Reshaping a nanobody against a bacterial nucleotidyltransferase family protein

A phenylalanine sits in a loop of this bacterial nucleotidyltransferase family protein, just past a pair of serines, and the starting nanobody reaches it with both CDR1 and CDR3. The structures and binding effects that follow are model predictions, so experiments could tell a different story.

The target sequence: MKTNHIKVKLPKQKIADFCRRHHIRKLAVFGSALREDFRPDSDLDVLVEFEPGRTPGLAFFGMEQELSELLGRKVDLNTPQFLSSYFRDQVLAEAEVQYAEP

The starting nanobody: QVQLVESGGGSVQAGGSLRLSCAASGSILGEGGTGWYRQAPGKQRELVAAILGDGSLIYADFVKGRFTISRDNAKNTVYLQMNSLKPEDTAVYYCKAILRERAPNGIASTYWGQGTQVTVSS

This is the structural model for those sequences.
């Protein structure tokens, strides 16, 4: 499946720059952005995986605000570790990747 | 429709206790992580405590053993027991969960409650 599931246009280069600065190896979108009823004022659900050994601790929550400002809408930032393994697999399978390290 | 409803906030003197509840409807808590966050006026929203999807617990450093997060699956509710409250704990407390809508083609999403005010006076 390609990126045609996402219902909002995102600035991929700005996202890539953000990910490189914060040691994020993969960023994906899930949630309402994948539905036909996504609205211009809807929050954006984002999953991020960090490079090994680069987990940011409390800085994670500052990243949420930074990404929200960059994208011009509220971002709910999450990591796959928030999810139970079975649910995580389901959510990751439906999420749309916006950035991945080469 | 999925809803998260917080309750249990209020005013208390320093050293007191409150128990916050976050009840879910339209979905079952526990598959996605559930967390409590707080936001004081003019400050960024911050994590207080979370139960991750694998059942492990996270507490912010400022909690220092004063708060306990727990889940009651039968009531589909997550609690935050807050003891030894300080004026610095004054904030609106929010419940957040990643949940799947119970519907055909339901997708997992982040949901937030409306928030419950906690005020701690000296």

Numbering runs sequentially along each chain, without an antibody scheme, making that residue the target's Phe87. Each candidate is built from, and compared with, the best design so far: the parent sequence.

The binder's Glu31, in CDR1, lies against target Phe87 and shares a backbone hydrogen bond with Ser84. In which direction does p.Glu31Asp push predicted binding? Upward. Aspartate hydrogen-bonds to target Ser84 and Ser85, including the Ser85 backbone. The shorter side chain probably holds its carboxylate at a better distance for this loop. This candidate becomes the parent sequence.

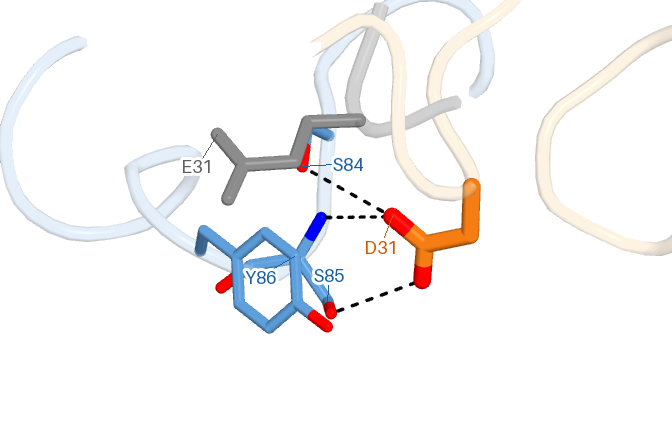
Binder p.Glu31Asp by target Ser84, Ser85 and Tyr86, with the old side chain gray, the new one orange and target residues blue. Each close-up shows one of several predicted models, with close polar atoms joined by dashes; only those that persist from model to model count as bonds in the text.

How is the predicted outcome best described for p.Asp31Tyr, which replaces that serine-bonded aspartate? Badly impaired binding. Tyrosine keeps only a backbone hydrogen bond to target Ser84, and its bulky ring seems a poor substitute for a compact carboxylate.

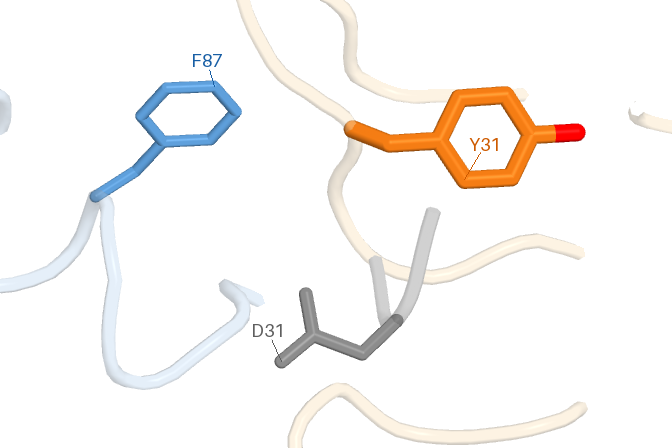
Binder p.Asp31Tyr with target Phe87.

Binder Ser109, in CDR3, grazes target Phe30, Gly31, Ser32 and Asp45. Does p.Ser109Ala give better predicted affinity than the parent sequence? No, about equal. Alanine brushes most of the same residues, suggesting the hydroxyl adds little. The parent sequence stays.

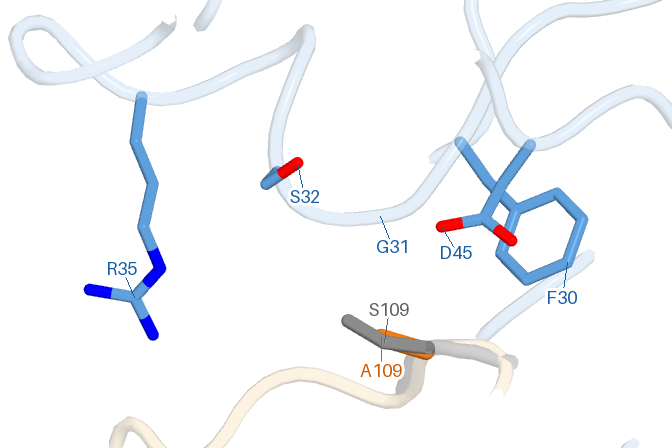
Binder p.Ser109Ala near target Phe30, Gly31 and Asp45.

Binder Asp31 holds the serine pair, while Tyr59 in CDR2 only skims target Leu58. Does p.Asp31Ser/p.Tyr59Phe weaken the modelled interaction? Yes, greatly. Ser31 loses the hydrogen bonds, and Phe59 remains peripheral. The missing carboxylate is the likelier cause, though the replacements are not separated.

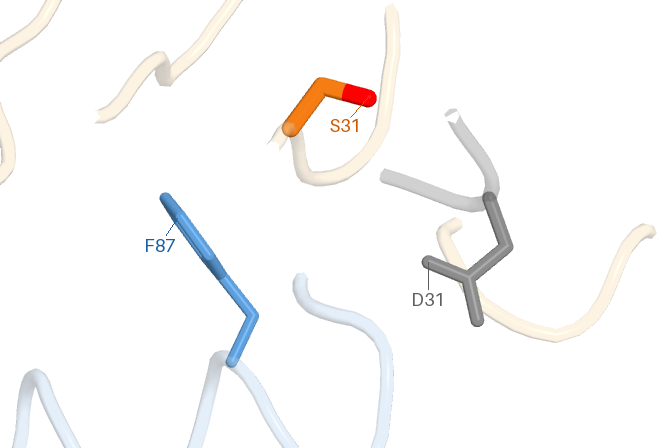
Binder p.Asp31Ser with target Phe87.

In CDR2, binder Asp54 hydrogen-bonds to target Gln81. After p.Asp54Arg, how well is the nanobody expected to bind? Probably far less well. The model cannot place this candidate reliably, so its contacts are unknown. A long, positive side chain may sit badly near target Arg88.

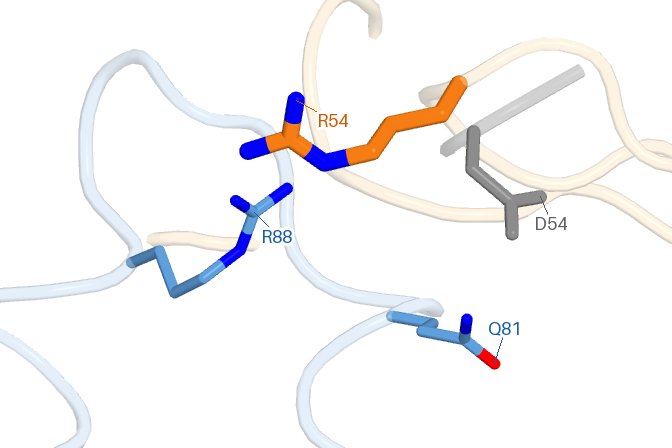
Binder p.Asp54Arg laid onto the earlier pose, with target Gln81 and Arg88.

In CDR3, binder Leu99 brushes target Phe87 and Glu101 forms a salt bridge with target Arg35. Does p.Leu99His/p.Glu101Arg improve the interface fit? No, predicted binding worsens sharply. His99 stays marginal, Arg101 finds no lasting partner, and binder Asp31 loses its serine bonds. Reversing the charge facing Arg35 is a plausible cause, but histidine may contribute.

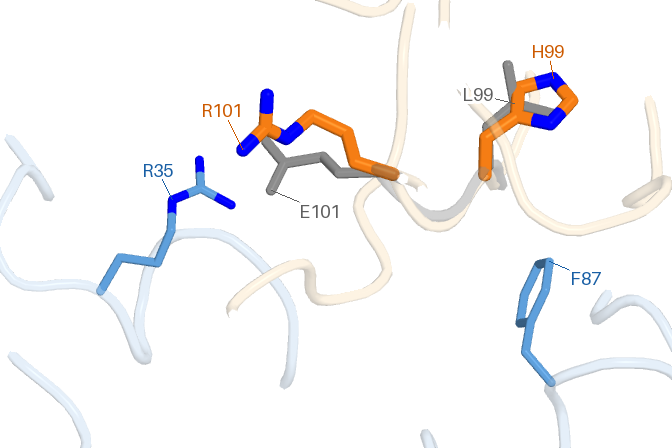
Binder p.Leu99His/p.Glu101Arg with target Arg35 and Phe87.

Binder Ala108, also in CDR3, rests against target Phe87. Which way does p.Ala108Pro move predicted binding? It stays about level. Proline additionally reaches target Gln90 and Val91, while binder Arg100 loses contact with Gln90, so the changes may cancel. Alanine is retained.

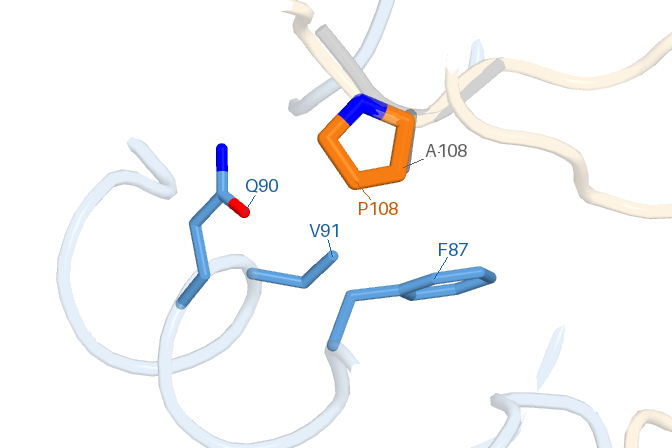
Binder p.Ala108Pro with target Phe87, Gln90 and Val91.

Like Ala108, binder Arg100 touches target Phe87; it also meets Gln90 and forms a salt bridge with Glu94. What is the predicted effect of p.Arg100Trp/p.Ala108Asn? Severely impaired binding. Trp100 keeps only the Phe87 contact, while Asn108 adds target Val91 and a backbone bond to target Gly31. Losing the salt bridge could be responsible, as could a polar amide against a greasy surface.

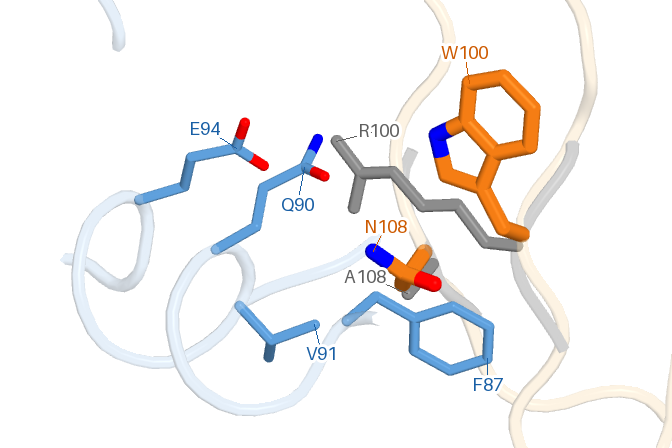
Binder p.Arg100Trp/p.Ala108Asn with target Phe87, Gln90, Val91 and Glu94.

In CDR1, binder Gly30 grazes target Tyr86, and Gly32 grazes Phe82, Leu83 and Ser84. Does p.Gly30Tyr/p.Gly32Leu raise predicted affinity? No, it is much poorer. Both new side chains lean on target Phe87, but Asp31 between them loses its serine bonds. One or both glycines may provide the flexibility or room that the aspartate needs.

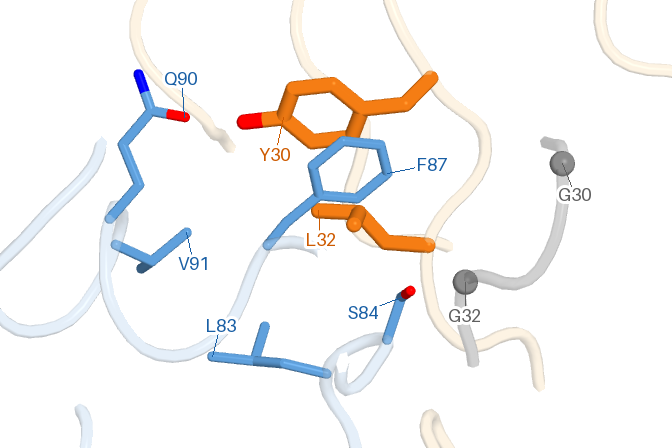
Binder p.Gly30Tyr/p.Gly32Leu with target Leu83, Ser84 and Phe87.

Binder Tyr59 has only its faint contact with target Leu58. Does p.Tyr59Leu weaken the modelled interaction? No, it is essentially unaffected, and the parent sequence stands. Leucine is just as peripheral. This tolerance adds to the suspicion that position 31 caused the drop with p.Asp31Ser/p.Tyr59Phe.

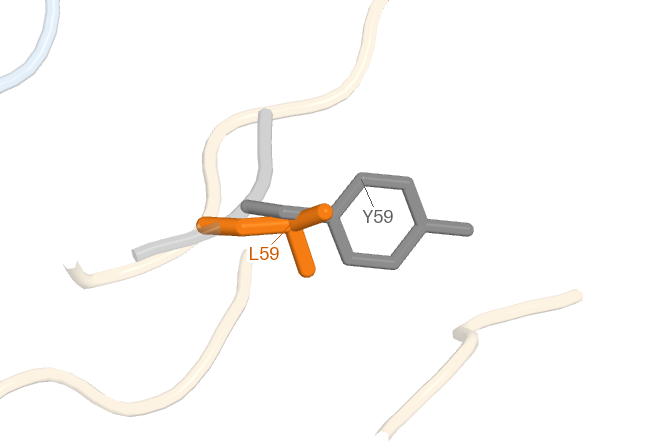
Binder p.Tyr59Leu, with no target residue close enough to draw.

Binder Asp31 bonds to the serines, and Ser109 lightly meets the patch around target Phe30. After p.Asp31Glu/p.Ser109Gly, how well is the nanobody predicted to bind? Probably much less well. Glu31 merely brushes target Ser84 and Tyr86, while Gly109 keeps faint contacts. This fits the earlier preference for aspartate over glutamate, although glycine may also loosen CDR3.

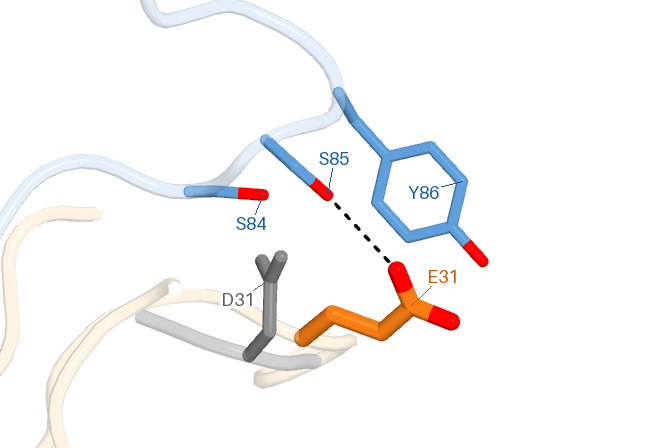
Binder p.Asp31Glu with target Ser84, Ser85 and Tyr86.

Binder Gly53, in CDR2, shares a backbone hydrogen bond with target Gln81. Does p.Gly53Gln improve complementarity? Yes, predicted binding improves. Glutamine preserves the bond and lays its side chain against Gln81, probably adding contact while staying polar enough for these surroundings. This becomes the parent sequence.

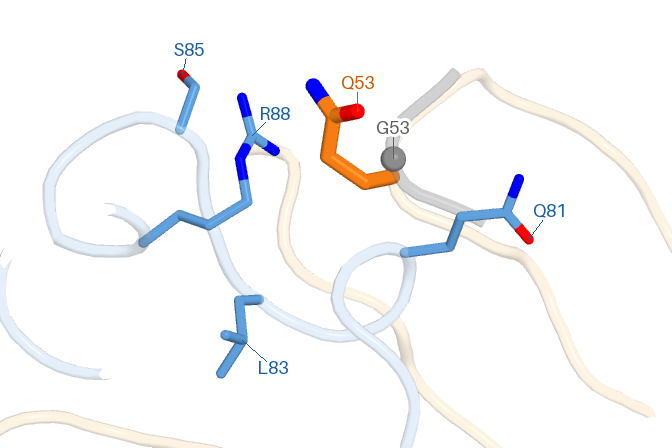
Binder p.Gly53Gln with target Gln81, Leu83, Ser85 and Arg88.

Binder Thr34, in CDR1, skims target Phe82, while Ile58 in CDR2 presses against target Leu58 and Phe61. In which direction does p.Thr34Val/p.Ile58Val push predicted binding? Upward, and both replacements enter the parent sequence. Each valine makes only light contact with those same partners, so the contacts do not explain the gain, and neither can be credited alone.

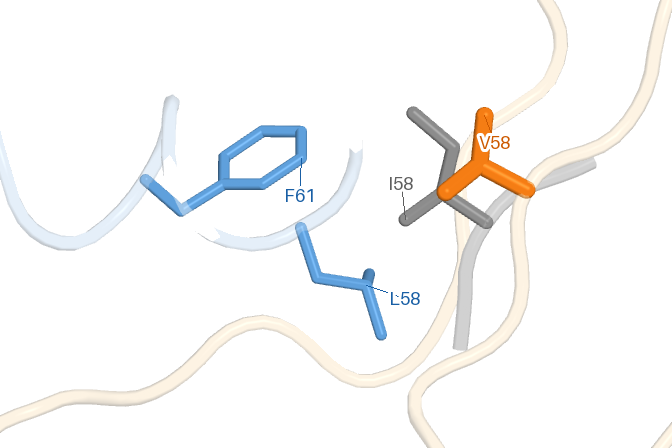
Binder p.Ile58Val with target Leu58 and Phe61.

Binder Asp54 bonds to target Gln81, and Lys96 in CDR3 forms a salt bridge with target Glu64 and hydrogen bonds with Asn78 and the Leu77 backbone. What outcome is computed for p.Asp54His/p.Lys96Leu? Heavily impaired binding, with no trustworthy arrangement of the complex. Leucine cannot make lysine's polar bonds, and position 54 has already proved sensitive, so either replacement could be responsible.

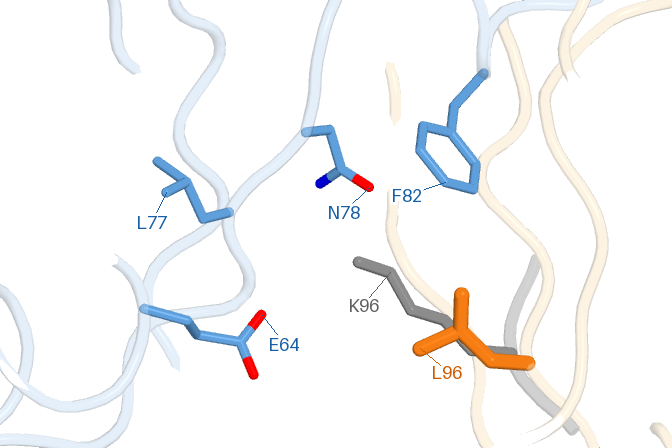
Binder p.Lys96Leu laid onto the earlier pose, with target Glu64, Leu77, Asn78 and Phe82.

Binder Ile98, in CDR3, nestles among target Phe30, Asn78, Phe82, Leu83 and Phe87. Does p.Ile98Val offer better predicted affinity than the parent sequence? No, about the same. Valine loses Asn78 but keeps the hydrophobic partners, which apparently suffices. Isoleucine stays.

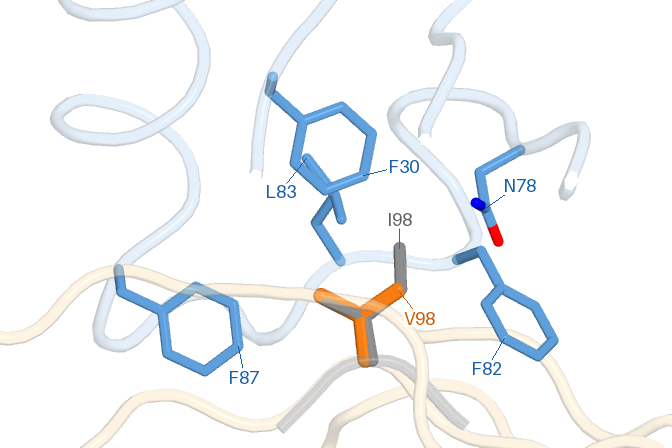
Binder p.Ile98Val with target Phe30, Asn78, Phe82, Leu83 and Phe87.

Binder Gly33, in CDR1, shares a backbone hydrogen bond with target Phe82. Does p.Gly33Met weaken the modelled interaction? Yes, by a wide margin. Methionine keeps the bond and lies against Phe82, but binder Tyr37 loses target Phe61, and binder Leu52 and Gln53 no longer press against Gln81. The added bulk probably props the surfaces apart.

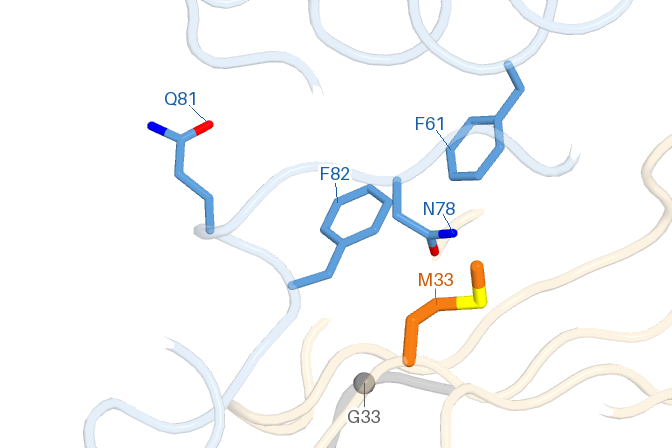
Binder p.Gly33Met with target Phe61, Asn78, Gln81 and Phe82.

The best design overall carries p.Glu31Asp/p.Thr34Val/p.Gly53Gln/p.Ile58Val. It is predicted to bind far better than the starting nanobody, with a confidently modelled interface.

Its sequence: QVQLVESGGGSVQAGGSLRLSCAASGSILGDGGVGWYRQAPGKQRELVAAILQDGSLVYADFVKGRFTISRDNAKNTVYLQMNSLKPEDTAVYYCKAILRERAPNGIASTYWGQGTQVTVSS

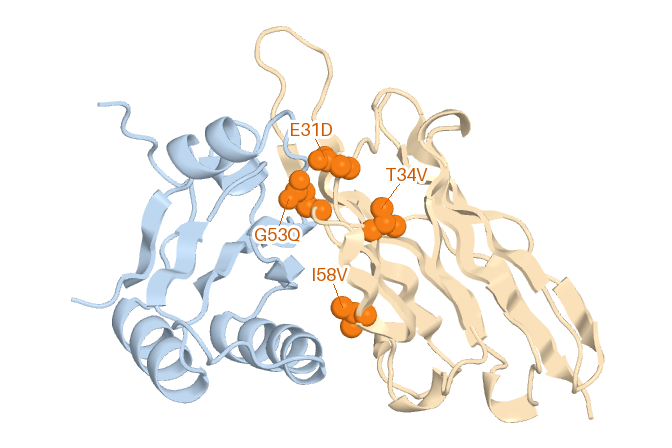
The final complex, with the target pale blue, the binder pale orange and side chains that differ from the start as orange spheres.

For this target, the predictions favor precise polar contacts around a hydrophobic center. Binder position 31 wants aspartate to engage target Ser84 and Ser85. Glutamine at 53 and aspartate at 54 suit target Gln81, with Gln53 also bonding to Arg88 in the final model. A branched hydrophobic residue at 98, isoleucine or valine, fits among target Phe30, Phe82, Leu83 and Phe87. The valines at 34 and 58 are favored as a pair.

The best model also pairs binder Lys96 with target Glu64 and Glu101 with Arg35, and sets Arg100 against Phe87, though these positions are only changed alongside others. Untested support comes from binder Tyr37 and Leu47 at target Phe61, and Thr110 and Trp112 at Asp45 and Asp76. Binder positions 59, 108 and 109 tolerate leucine, proline and alanine respectively. The predictions argue against bulk at binder Gly33 or at Gly30 and Gly32 together, against arginine at 54, and against anything that pulls Asp31 from the serines, even when it adds contact elsewhere.